# A minibinder against a Nitrospirota J domain-containing protein

The binder covers a largely helical patch of a J domain-containing protein from Nitrospirota, where tyrosines, prolines and a methionine lie between a loop and a charged edge. The target sequence may be a single domain of the protein.

Target: MSSPTANTEEPVAQALELFNLTLPLNSTTLHQRYQELLVTWHPHRYANLTNNPTKYMQMYKKAEAMTKDVQAAYKLLKEYLEHHGHAPS

Starting minibinder, 83 residues: MSAEERLRRRFEEFKRYLISTLVVNAKKMKEKGASERQILAAAIRFLRNIRRALRAEGEPELADKLTEEEIREIAEEIVRRAN

Co-folded model of the target and the binder:
Amino acid sequence: MSSPTANTEEPVAQALELFNLTLPLNSTTLHQRYQELLVTWHPHRYANLTNNPTKYMQMYKKAEAMTKDVQAAYKLLKEYLEHHGHAPS
Amino acid sequence: MSAEERLRRRFEEFKRYLISTLVVNAKKMKEKGASERQILAAAIRFLRNIRRALRAEGEPELADKLTEEEIREIAEEIVRRAN
């Protein structure tokens, strides 16, 4: 719950939790984690559900929602890094 | 962007998703000796059931976009890509 750094905002904290990352943040780790999350929710993983259309649609809707959440969180964390997270000082 | 445009883009993304899924299944069917006609029929049946599932999952506008004409076009694309 608490913000361990003075510069962490609530939306940024939620994005870090989704990515399973902590501060300090670096660009390489952020991008790698983003790619891993996109693979996790990629639709190809549901190809074995072709005999269960109802479950297919349930999983599609979940994957659609999670992908949008991941993309939005990535944008937030990239912006955070550009202004706060990787400063050498 | 209008609600109509948002729905159209969502439907196009959904079609890509369906094609990607069903091409994998169609290739497995070919490996087991299924004909193109059998693959086409299976794809059409699955897509009709997807339309029903869309309505059950509260997506009637997507279901309405998945017309019989769209279903046939998608199924033919799946057969083509499984070759």
């Amino acid at each position: 719950m608490s913000s361990p750094t003075a510069n962490t905002e609530e939306p940024v904290a939620q994005a870090l939790e989704l990515f399973n990352l902590t501060l300090p943040l670096n660009s390489t780790t952020l991008h790698q984690r983003y790619q891993e999350l996109l693979v996790t929710w990629h639709p190809h993983r549901y190809a074995n559900l072709t005999n269960n259309p109802t479950k297919y649609m349930q999983m599609y809707k979940k994957a659609e929602a999670m992908t949008k959440d991941v993309q939005a969180a990535y944008k937030l964390l990239k912006e955070y890094l550009e202004h706060h997270g990787h400063a050498p000082s | 962007m209008s609600a109509e445009e948002r729905l159209r883009r969502r439907f196009e993304e959904f079609k890509r998703y369906l094609i990607s899924t069903l091409v994998v299944n169609a290739k497995k069917m070919k490996e087991k000796g299924a004909s193109e006609r059998q693959i086409l029929a299976a794809a059409i049946r699955f897509l009709r059931n997807i339309r029903r599932a869309l309505r059950a999952e509260g997506e009637p506008e997507l279901a309405d976009k998945l017309t019989e004409e769209e279903i046939r076009e998608i199924a033919e694309e799946i057969v083509r890509r499984a070759n």

All structures and outcomes here come from computational prediction, not measurement. Each variant is built on, and compared with, the reference: the best design so far.

## The central patch and neighboring loop

R10E, F14P and E57P together leave a far weaker predicted binder. In the reference, binder Arg10 forms a salt bridge with target Glu64, Phe14 rests on target Met57 and Tyr60, and Glu57 hydrogen-bonds to target Gln58 and Lys61. The variant cannot be placed reliably; charge reversal and prolines in both contacting helices are plausible causes.

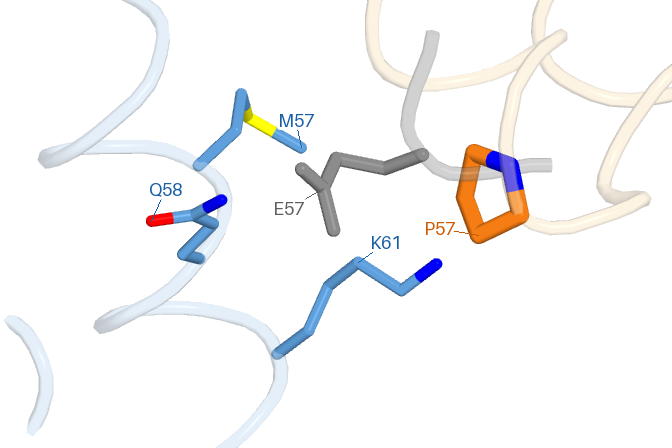
E57P beside target Met57, Gln58 and Lys61, with the old side chain gray, the new one orange and target residues blue. The close-ups each come from a single predicted structure, whose polar contacts are dashed; some don't hold up in repeat predictions, and the text doesn't count them.

The L18F, T21S and N25F variant's affinity is estimated to be far below the reference's. Binder Leu18 and Thr21 originally meet target Tyr56, the threonine through a hydrogen bond, while Asn25 bonds to target Thr50. No dependable complex emerges, perhaps because added bulk and altered polar groups spoil this fit.

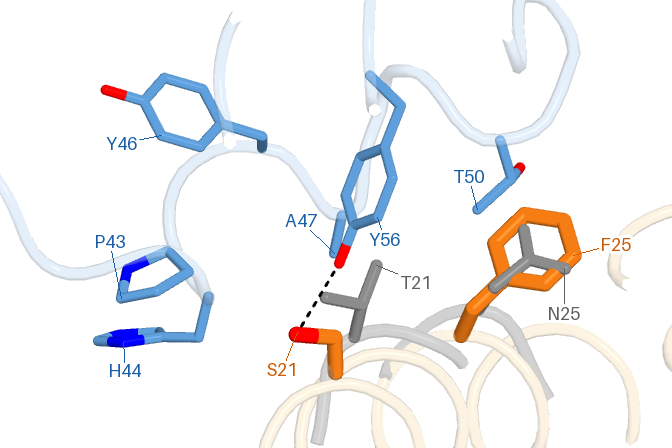
T21S and N25F near target Ala47, Thr50 and Tyr56.

Swapped into the reference, T21N boosts predicted binding. Binder Asn21 keeps the hydrogen bond to target Tyr56, adds bonds to the backbone of target Pro43, Tyr46 and Ala47, and nestles against the latter two. An amide reaches farther than threonine's hydroxyl and has separate donor and acceptor groups, which likely suits this backbone. Binder Phe14 and Tyr17 also gain hydrogen bonds to target Tyr60 and His42, respectively. T21N is carried forward.

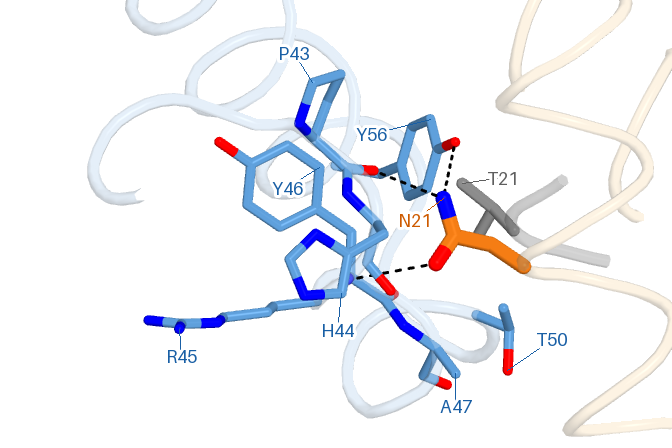
T21N among target Pro43, Tyr46, Ala47 and Tyr56.

Per the model, F14K with F46Y probably impairs recognition severely. Binder Phe14 covers target Met57 and Tyr60 in the reference, and Phe46 covers target Thr50, Pro53 and Tyr56. The variant's placement is uncertain, but burying a charge and an extra hydroxyl against these mostly nonpolar surfaces could be costly.

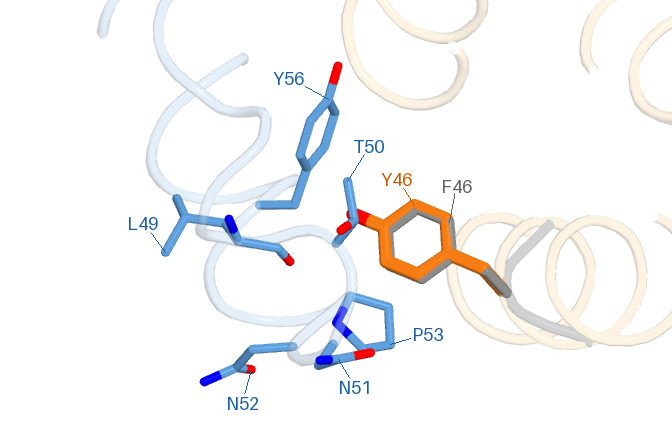
F46Y, overlaid on the reference's pose, near target Thr50, Pro53 and Tyr56.

## The charged edge and adjoining core

R10Y with E57L likely disfavors formation of the modelled complex. Binder Tyr10 trades the salt bridge for hydrogen bonds to target Lys61 and Glu64. Binder Leu57 touches target Met57 but lacks the backbone bond to target Lys61, and Phe14 loses its backbone bond to target Tyr60. The new contacts apparently fail to repay these losses.

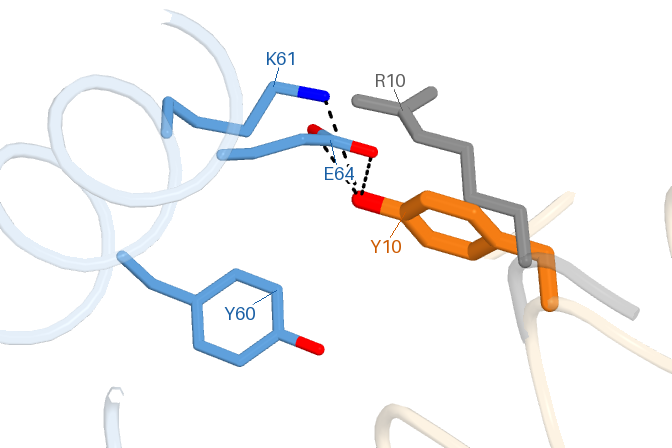
R10Y beside target Tyr60, Lys61 and Glu64.

L18E with I50Y is predicted to leave the binder much weaker. Binder Leu18 and Ile50 both lie against target Tyr56 in the reference, with Ile50 also reaching target Pro53 and Met57. The model finds no convincing arrangement, possibly because a carboxylate and a large ring fit poorly in this hydrophobic core.

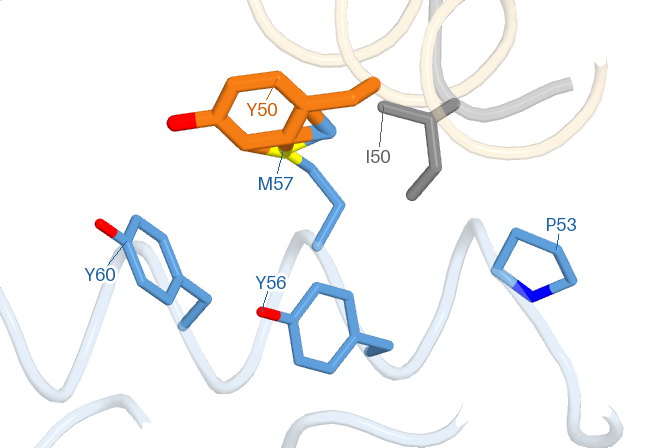
I50Y near target Pro53, Tyr56 and Met57.

The N25Y and E57L variant's affinity is estimated to be close to the reference's. Binder Tyr25 still touches target Thr50 but gives up the hydrogen bond. Binder Leu57 keeps the backbone bond to target Lys61 and adds packing against target Met57, Gln58 and Lys61. Gains and losses may cancel, and neither swap is kept.

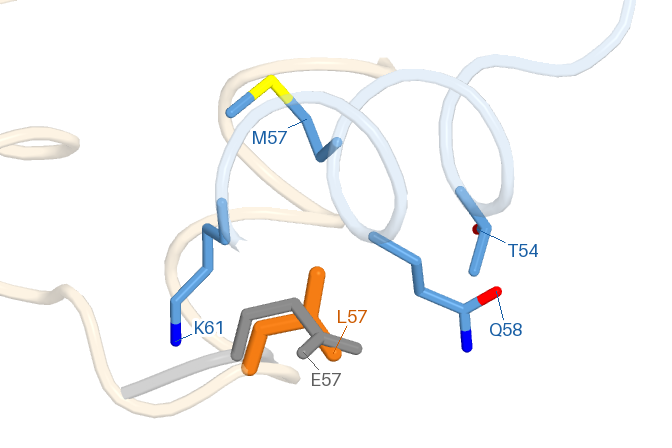
E57L beside target Met57, Gln58 and Lys61.

## Around target Tyr56 and Met57

Introduced together, Y17S and L54A strengthen computed binding. Binder Ser17 gives up tyrosine's contacts with target His42, stays against target Pro43 and Tyr60, and gains hydrogen bonds to target Tyr56 and the Pro43 backbone. Binder Ala54 still touches target Met57, while Leu18 gains a backbone bond to target Tyr56. Smaller side chains may let the helices settle closer, though neither swap can be credited alone. Both join the reference.

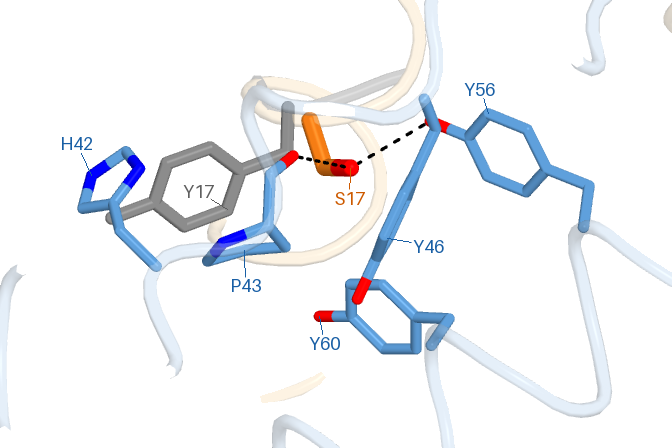
Y17S among target His42, Pro43, Tyr56 and Tyr60.

According to the model, L22H, A53T and E57N probably damage recognition badly. Binder His22 only grazes target Thr50, where leucine sat snugly, and Asn25 also loses its packing there. Binder Thr53 adds contact with target Thr54, but Asn57 lets go of target Met57 and Gln58. With binder Leu18's backbone bond to target Tyr56 gone too, the interface seems to loosen broadly.

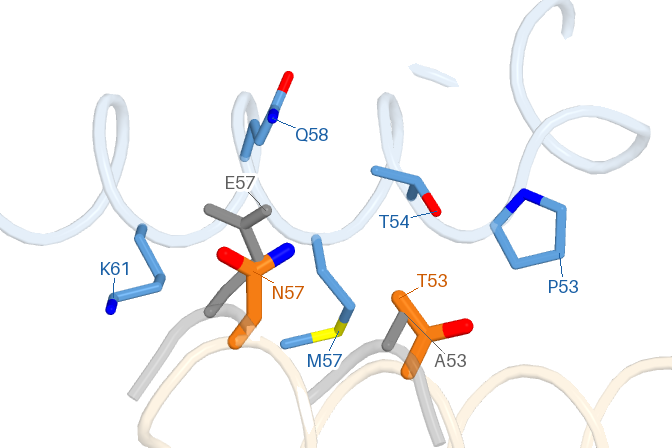
E57N and A53T near target Pro53, Thr54, Met57 and Gln58.

I50M with A54L is expected to disfavor complex formation. Both binder positions keep their partners: target Pro53, Tyr56 and Met57 for Met50, and target Met57 for Leu54. However, binder Ser17 loses its hydrogen bonds to target Tyr56 and its contact with target Tyr60. Extra bulk on the second helix may shift the first.

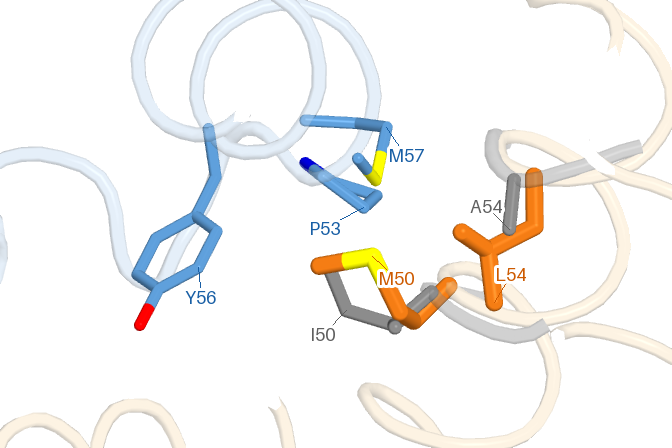
I50M and A54L beside target Pro53, Tyr56 and Met57.

E13H, L18P and I50A leave a far weaker binder in the prediction. In the reference, binder Glu13 only brushes target Tyr60, whereas Leu18 and Ile50 sit against target Tyr56. The variant has no trustworthy bound structure; proline may distort the first helix while alanine leaves a cavity.

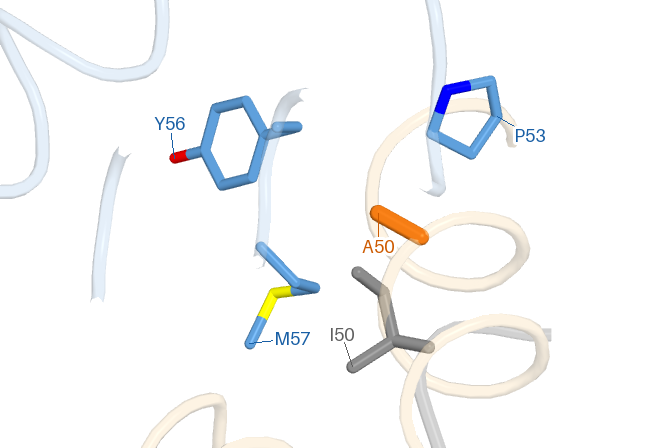
I50A near target Pro53, Tyr56 and Met57.

With E13M and L18R, estimated affinity falls far below the reference's. Again the binder's position is unresolved. Since binder Glu13 is peripheral, a charge replacing Leu18 against target Tyr56 is the likelier problem, although the pairing cannot establish that.

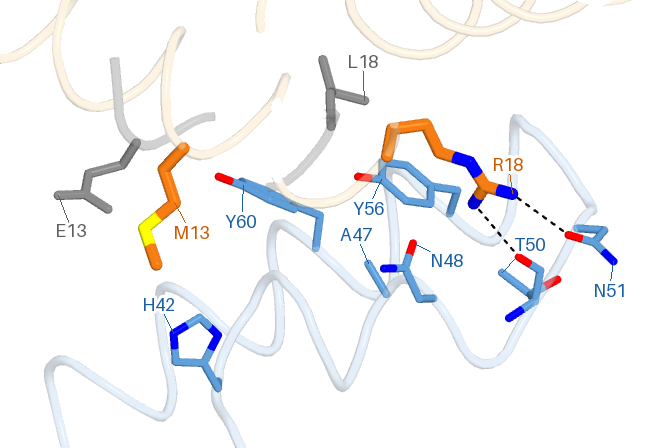
L18R and E13M near target His42, Thr50, Tyr56 and Tyr60.

## From target Tyr60 across to Thr50 and Pro53

Swapped in alone, F14L does not appreciably alter predicted binding. Binder Leu14 retains the packing and backbone bond with target Tyr60 but loses target Met57, as do binder Ala54 and Glu57. An aromatic ring appears dispensable here. The reference stays unchanged.

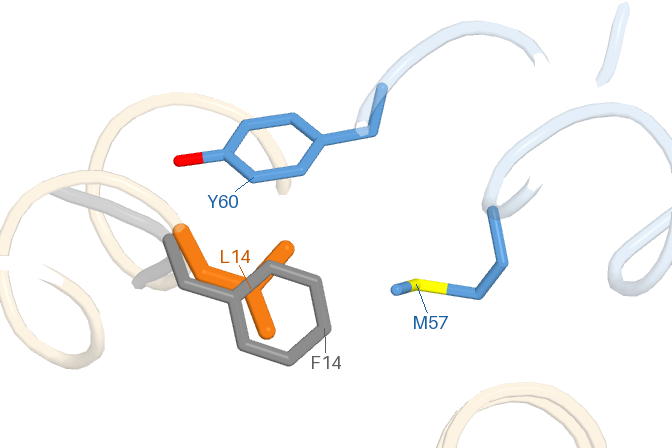
F14L beside target Met57 and Tyr60.

Per the model, F14L combined with L22F and N25V probably enhances recognition. Binder Leu14 now reaches both target Met57 and Tyr60, while Phe22 and Val25 lie against target Thr50, as their predecessors did. Binder Phe46 loses target Pro53. These contacts do not explain the gain, though a more hydrophobic surround for the threonine's methyl group might. All three swaps are carried forward.

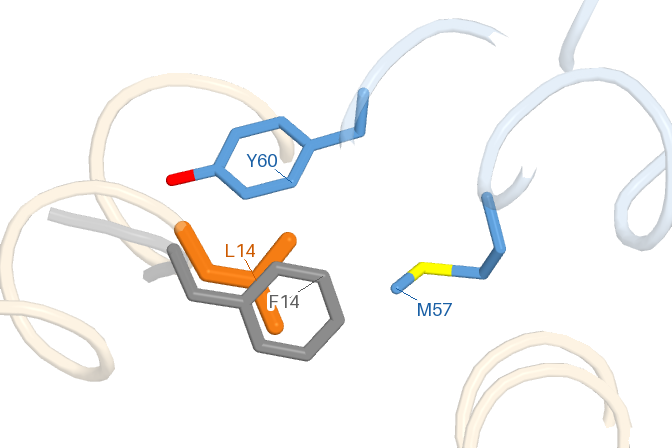
F14L in the combined variant, with target Met57 and Tyr60.

N21L with I50F likely disfavors the modelled complex by a wide margin. Binder Leu21 still touches target Tyr46 and Tyr56, but its side chain cannot make asparagine's hydrogen bonds. Binder Phe50 loses target Pro53, and Ser17 detaches from target Pro43. Loss of the polar network plausibly contributes, although the larger ring may too.

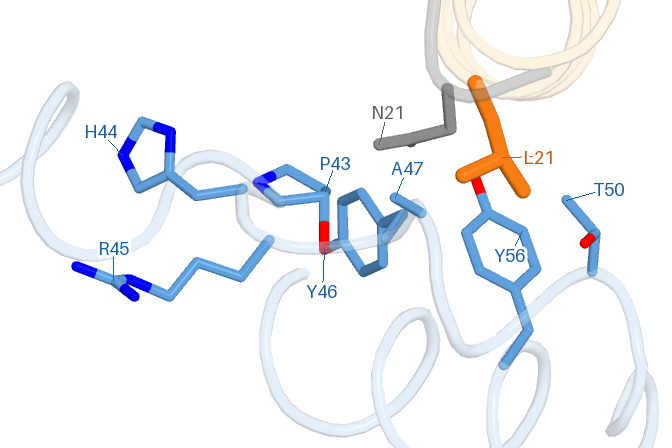
N21L among target Pro43, Tyr46, Ala47 and Tyr56.

I50M alone leaves an about equally good predicted binder. Binder Met50 covers target Pro53, Tyr56 and Met57 as isoleucine does, although Ala53 loses target Met57. This hints that A54L, or the pairing, caused the earlier setback with I50M, but the reference has since changed. The swap is not kept.

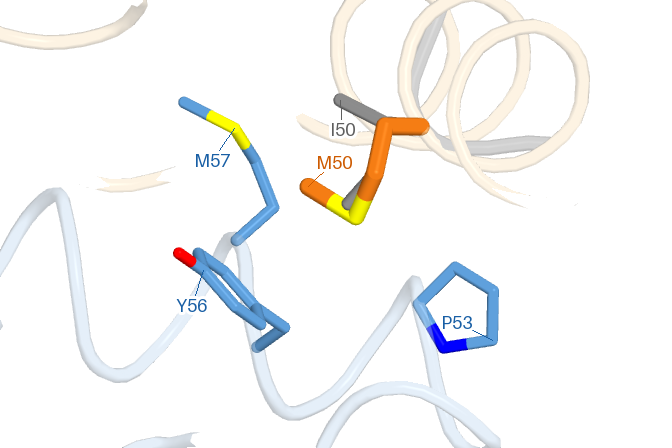
I50M beside target Pro53, Tyr56 and Met57.

## The whole interface

The best design carries F14L, Y17S, T21N, L22F, N25V and L54A. It is predicted to bind far better than the start, with a confidently modelled interface.

Final sequence: MSAEERLRRRFEELKRSLISNFVVVAKKMKEKGASERQILAAAIRFLRNIRRAARAEGEPELADKLTEEEIREIAEEIVRRAN

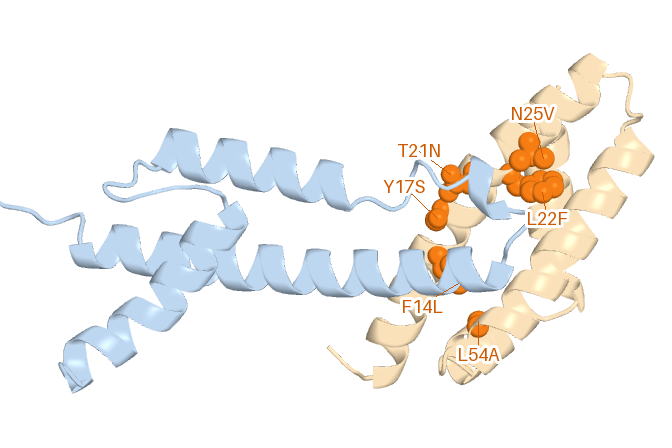
The final complex, with the target pale blue, the binder pale orange and side chains that differ from the start as orange spheres.

The predictions favor compact hydrogen-bonding side chains facing target Tyr56 and the backbone around target Pro43, Tyr46 and Ala47. Binder Asn21 has the clearest support, while Ser17 is favored together with a small Ala54 against target Met57.

Around this network they favor nonpolar packing: binder Leu18 on target Tyr56, leucine or phenylalanine at binder position 14 on target Tyr60, and isoleucine or methionine at binder position 50 across target Pro53, Tyr56 and Met57. Binder Phe22, Val25 and Phe46 surround target Thr50. At the edge, binder Arg10 and Glu59 supply opposite charges to target Glu64 and Lys61.

The predictions argue against helix prolines, charges at binder positions 14 and 18, aromatic rings at position 50, and a nonpolar side chain at position 21. Each of these warnings comes from combined swaps, so the individual costs remain inferences.